An antibody Fv against a Runella viral A-type inclusion protein

The starting design was an antibody Fv modelled against a mostly helical site on the viral A-type inclusion protein from Runella, whose sequence here may represent one domain. All structures and binding effects are computed estimates that await experimental testing.

Target: MKIKLIVVCCVALVSSCGQDKAAVENAEKEVFAIHDEIMPQMSQLMEYKNGLSIEITKLDSLLKIKSNDSLQKRKDEALAISTTLQEADKGMMDWMHDYRGDSLKALGSEEAIKAMSAEKTKINTVREKMREGMDKAKTFLGK

Starting design: VH: EVQLVESGGGLVQPGGSLRLSCAASGYDLYVFALHWVRQAPGKGLEWVGYNLAFRRKTNYNEKFKGRFTISSDKSKNTAYLQMNSLRAEDTAVYYCSRSEYYGQLAYWGQGTLVTVSS VL: DIQMTQSPSSLSASVGDRVTITCRASQAISNYLAWYQQKPGKAPKLLIYSASKLQTGVPSRFSGSGSGTDFTLTISSLQPEDFATYYCQESKGYPFTFGQGTKVEIK

Numbering is sequential along each chain. The contacts came from the heavy chain. In CDR-H1, D28, Y30 and V31 gathered around target H97, with Y30 also hydrogen-bonding to target R100. In CDR-H2, F54 lay against target H35, W95, M96 and Y99, while R55 and R56 formed salt bridges with target D36 and D102, respectively. In CDR-H3, Y101 covered target M39, P40 and M42, and Y102 met target P40. Framework K74 hydrogen-bonded to target H97, close to the like charge of target R100.

Heavy-chain D28E+F54L was inferior to the starting design by the score. No reliable pose emerged. Glutamate lengthened the side chain that had hydrogen-bonded to target H97, and leucine removed the ring from a largely aromatic patch, so either could have been responsible.

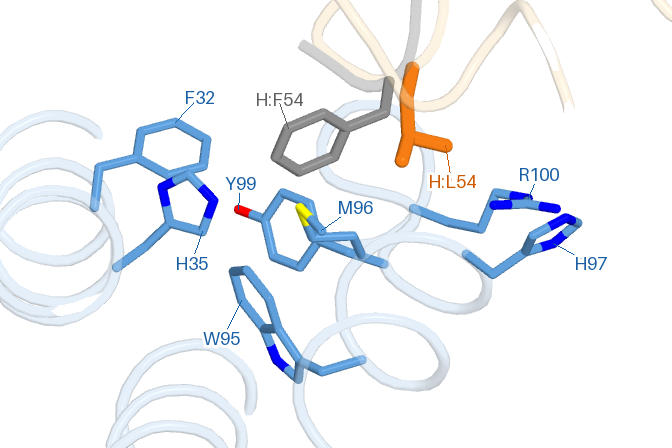
Heavy-chain F54L is overlaid on the earlier pose near target H35, W95, M96 and Y99, with the old side chain gray, the new one orange and target residues blue. The close-ups each come from a single predicted structure, whose polar contacts are dashed; the text follows the consensus of the predictions, so the two can differ.

Heavy-chain A33S+K57E improved the modelled interface and became the working design. Neither position touched the target consistently before or after, so the contacts did not explain the gain.

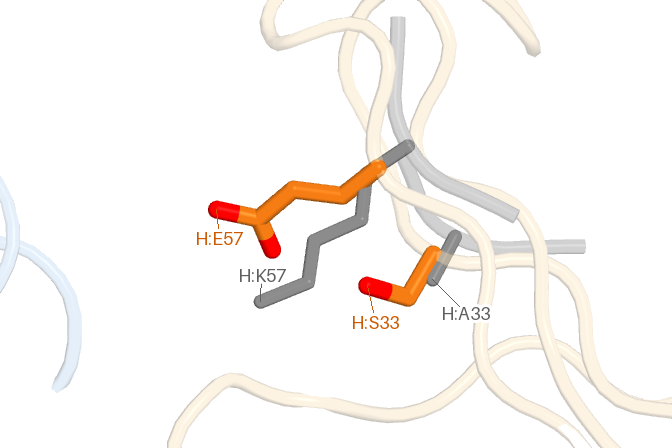
Heavy-chain A33S+K57E is shown, with no target residue near enough to draw.

With heavy-chain F32M+F54I, predicted affinity fell sharply. In the working design, heavy-chain F32 rested on target M93, and F54 on the patch around target W95. Both replacements were hydrophobic, but the model could not place the Fv confidently, suggesting that greasiness could not replace the flat shape of at least one ring.

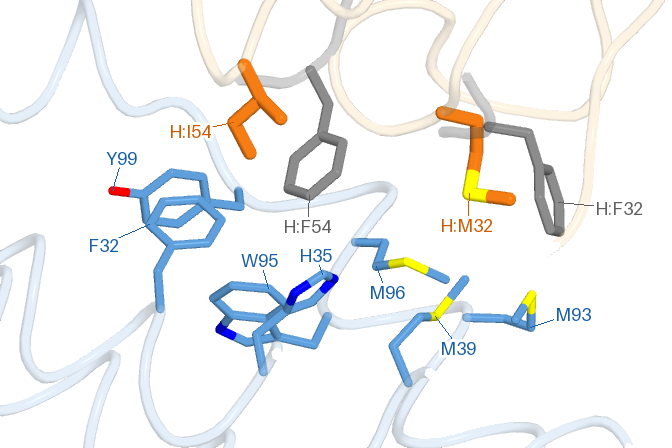
Heavy-chain F32M+F54I appears with target H35, M39, M93, W95, M96 and Y99.

Heavy-chain D28S+Y101K was far less likely to bind, by the model. Its pose was uncertain. Serine shortened the hydrogen-bond partner of target H97, while lysine put a charge where tyrosine had covered the nonpolar target M39 and P40, a plausible mismatch.

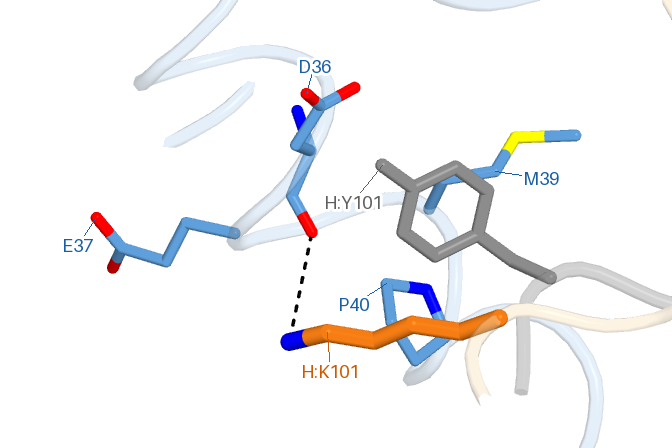
Heavy-chain Y101K is shown by target D36, E37, M39 and P40.

The modelled interface deteriorated greatly with heavy-chain F32W+F54V. No dependable placement was found. Tryptophan may have crowded target M93, and valine was probably too short to span the four target residues that F54 had touched.

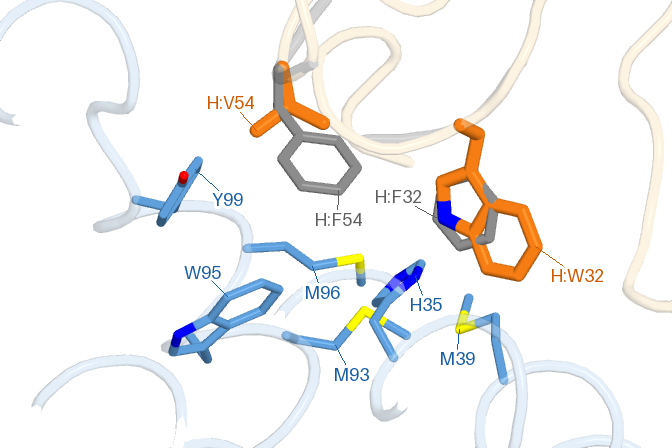
Heavy-chain F32W+F54V is superimposed on the earlier pose beside target H35, M93, W95, M96 and Y99.

Heavy-chain F32L+R55I was predicted to destabilize the complex severely. The pose was unresolved. Arginine had both lain against target F32 and paired with target D36, and isoleucine could offer only nonpolar contact. Leucine also removed the ring next to target M93.

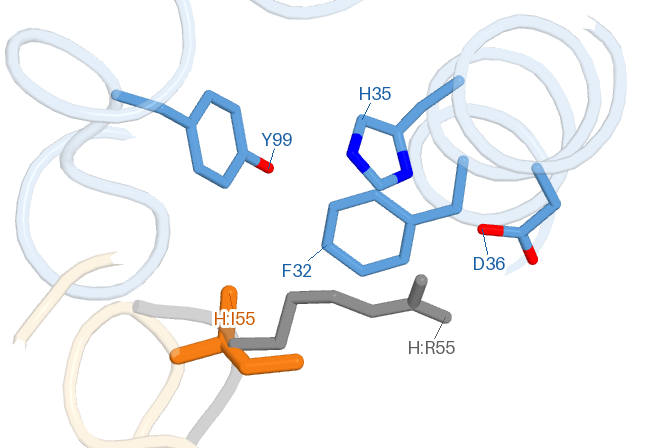
Heavy-chain R55I is overlaid on the earlier pose near target F32, H35, D36 and Y99.

Heavy-chain F54L+Y101M scored far below the working design. The Fv had no convincing position after losing the rings facing target W95 and target M39. Flexible aliphatic chains may have fitted these surfaces less snugly.

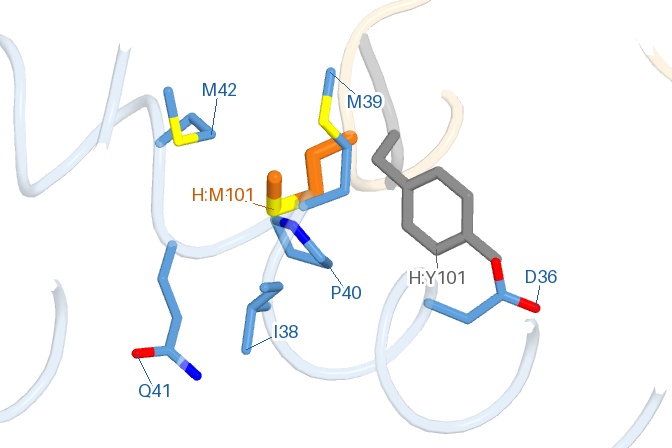
Heavy-chain Y101M is set on the earlier pose beside target M39, P40 and M42.

For heavy-chain F54Y+Y101I, predicted affinity decreased steeply. The binding geometry was left uncertain. Tyrosine kept the ring near target W95 but added a hydroxyl that may have been awkward to bury, while branched isoleucine offered target M39 and P40 less surface.

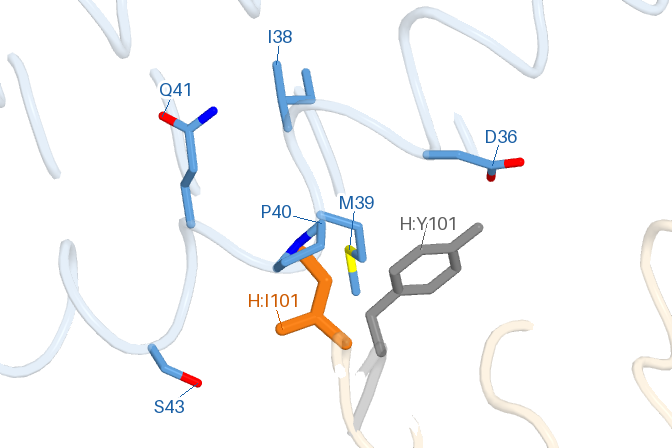
Heavy-chain Y101I is superimposed on the earlier pose near target I38, M39, P40 and S43.

Heavy-chain F54L+Y101S made binding much less likely, by the model. It gave no trustworthy pose. Small, polar serine would be expected to leave target M39 and P40 uncovered, on top of the ring lost beside target W95.

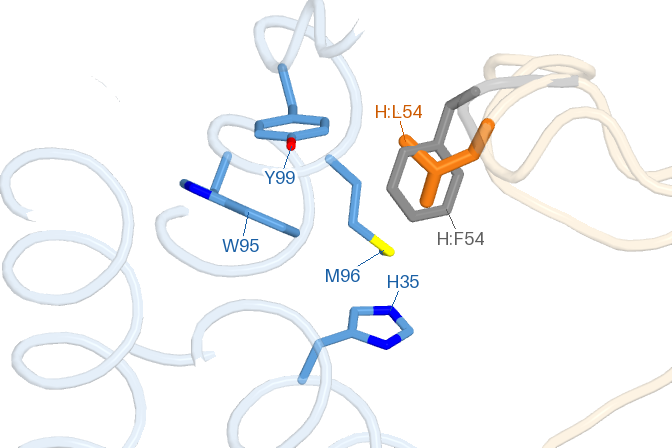
Heavy-chain F54L appears with target H35, W95, M96 and Y99.

Heavy-chain R56G+light-chain G93T left predicted affinity about the same, and was not carried forward. Glycine gave up the packing and salt bridge with target D102, while the light-chain position made no steady contact in either form. That salt bridge therefore seemed dispensable, perhaps because exposed ion pairs gain little over contact with water.

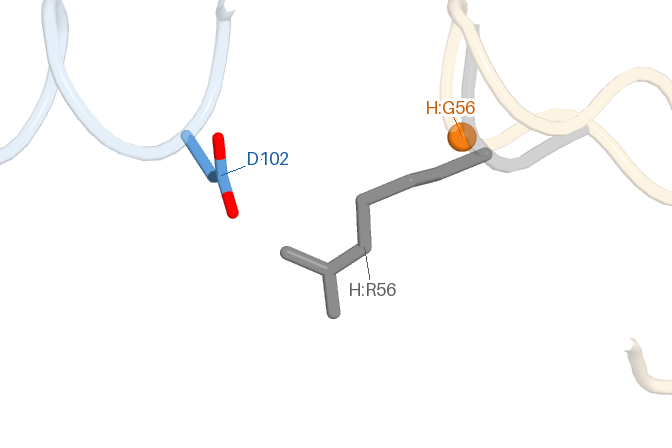
Heavy-chain R56G is shown beside target D102.

Heavy-chain Y30S+Y102E was superior by the score and became the working design. By this stage Y30 had only grazed target M96, H97, Y99 and R100, and serine made no steady contact. Y102 had rested on target P40, whereas glutamate lay against target S43 and hydrogen-bonded to it, a natural pairing of carboxylate and hydroxyl. Heavy-chain K74 also gained a hydrogen bond to the backbone of target H97, and Y101 reached target M46. These additions plausibly helped, though neither substitution was tested alone.

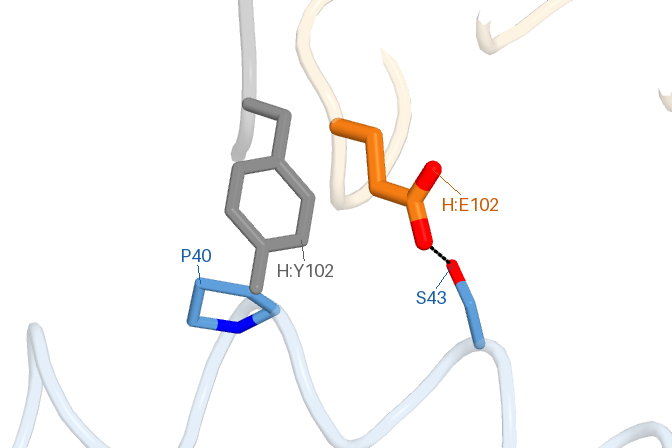
Heavy-chain Y102E is shown with target P40 and S43.

Predicted affinity increased with heavy-chain R56G+S99T, which became the working design. The salt bridge to target D102 was lost, and neither serine nor threonine touched the target steadily. Heavy-chain E102 gained contact with target P40, while Y101 lost contact with target S43. Since R56G had been in a neutral pair earlier, threonine may have helped by adjusting CDR-H3, but the background had also changed.

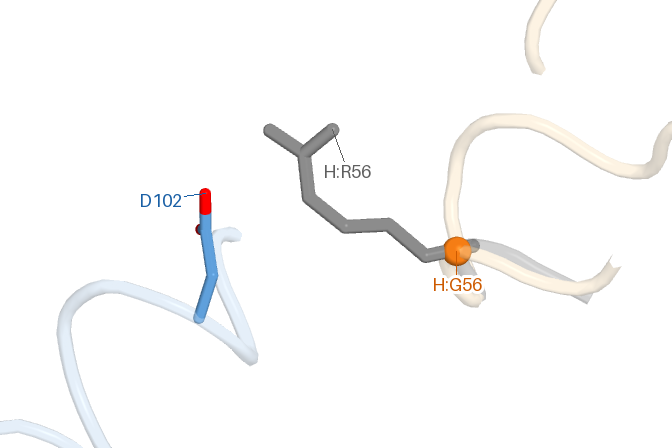
Heavy-chain R56G appears next to target D102.

Heavy-chain V31W+F54Y was predicted to destabilize the complex greatly. The model settled on no clear pose. Both valine and phenylalanine had touched target M96, so enlarging them together may have overfilled that area.

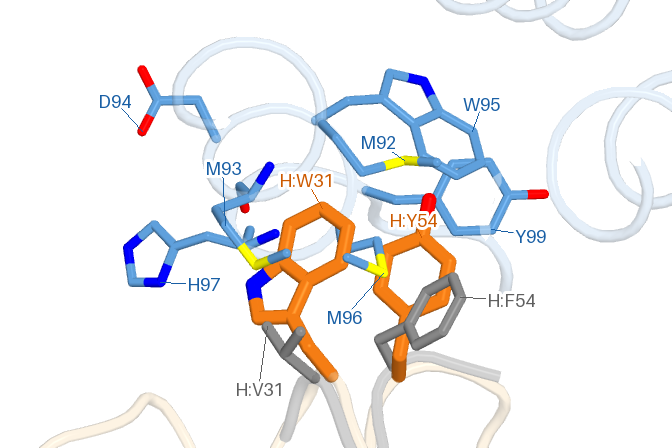
Heavy-chain V31W+F54Y is overlaid on the earlier pose near target M93, W95, M96, H97 and Y99.

With heavy-chain R55V+E102H, the modelled interface deteriorated drastically. The Fv could not be placed reliably. Valine could not pair with target D36, and histidine changed the shape and charge of the group bonded to target S43, putting two polar contacts at risk.

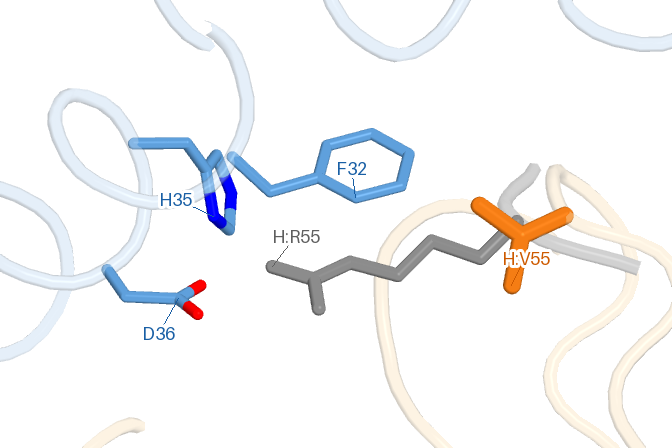
Heavy-chain R55V is set on the earlier pose by target F32, H35 and D36.

Heavy-chain F32R+R55L was far inferior by the score. Its placement was doubtful. Heavy-chain F32 now lay on target M39, an unpromising neighbour for a charged arginine, and leucine, like isoleucine and valine before it, offered target D36 no countercharge.

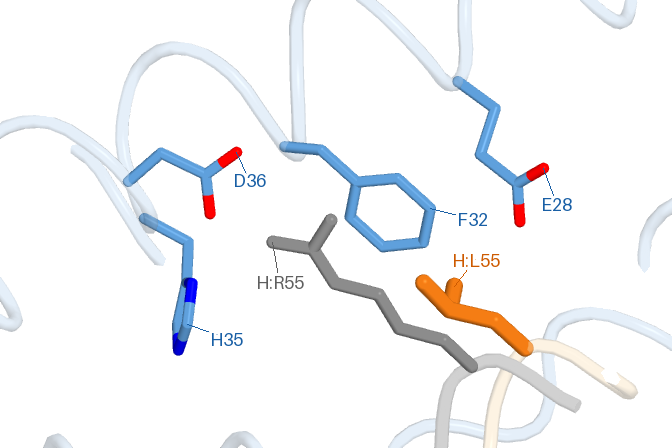
Heavy-chain R55L is superimposed on the earlier pose near target E28, F32, H35 and D36.

Heavy-chain F54W+Y101T decreased predicted affinity. Tryptophan kept all the contacts of F54 and added target F32, while threonine held target M39 and M42 but lost M46. The shorter reach may have outweighed the added contact, or the larger ring may itself have fitted less well.

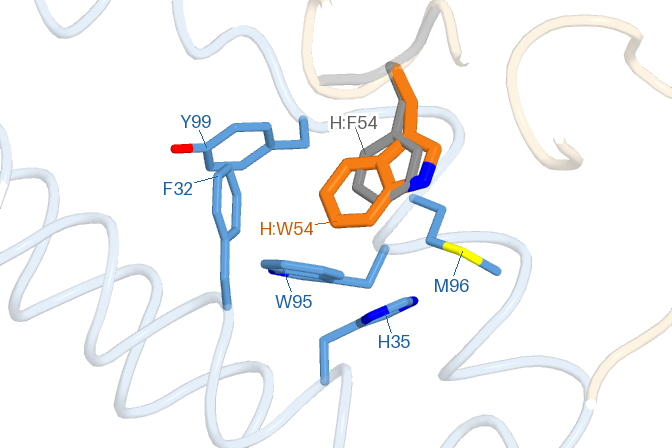
Heavy-chain F54W is shown among target F32, H35, W95, M96 and Y99.

Heavy-chain V31F+Y101L was much less likely to bind, by the model. Phenylalanine spread from target M96 onto M93 and H97, but heavy-chain D28 and K74 both lost their hydrogen bonds to target H97, possibly displaced by the added bulk. Leucine kept target M39 and M42 and traded M46 for the polar S43.

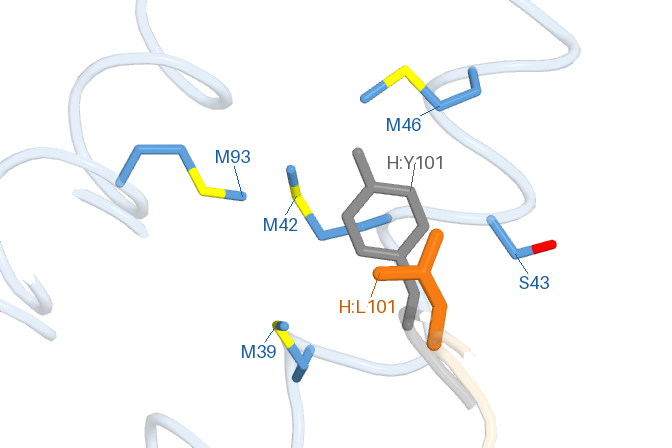
Heavy-chain Y101L appears with target M39, M42, S43, M46 and M93.

The best design overall carried heavy-chain Y30S+A33S+R56G+K57E+S99T+Y102E and the original light chain. It was far superior to the start by the score, with a confidently predicted interface.

Final design: VH: EVQLVESGGGLVQPGGSLRLSCAASGYDLSVFSLHWVRQAPGKGLEWVGYNLAFRGETNYNEKFKGRFTISSDKSKNTAYLQMNSLRAEDTAVYYCSRTEYEGQLAYWGQGTLVTVSS VL: DIQMTQSPSSLSASVGDRVTITCRASQAISNYLAWYQQKPGKAPKLLIYSASKLQTGVPSRFSGSGSGTDFTLTISSLQPEDFATYYCQESKGYPFTFGQGTKVEIK

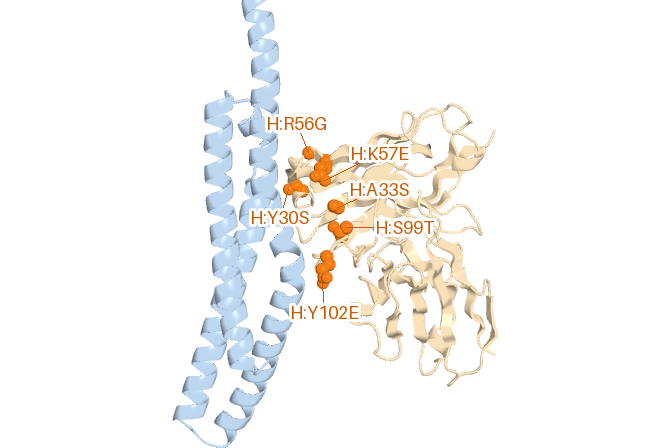
The final complex shows the target in pale blue, the binder in pale orange and the substituted side chains as orange spheres.

The predictions favored a binder with aromatic heavy-chain residues on this target's hydrophobic surfaces: F54 against target H35, W95, M96 and Y99, Y101 across target M39, M42 and M46, and F32 on target M39. Compact heavy-chain V31 suited target M96. Around these, the model preferred matched polar groups on the heavy chain: R55 lying on target F32 and pairing with target D36, E102 bonding to target S43, and D28 and K74 bonding to target H97. Heavy-chain positions 30 and 56 tolerated small residues, and a salt bridge to target D102 appeared unnecessary.

The predictions argued against replacing those three rings, even with other hydrophobic or aromatic residues, against bulk at heavy-chain 31, and against uncharged aliphatic residues at heavy-chain 55. Because every substitution came in a pair, these preferences are inferences, best supported at heavy-chain 54 and 101, where many different replacements all appeared in poorer designs.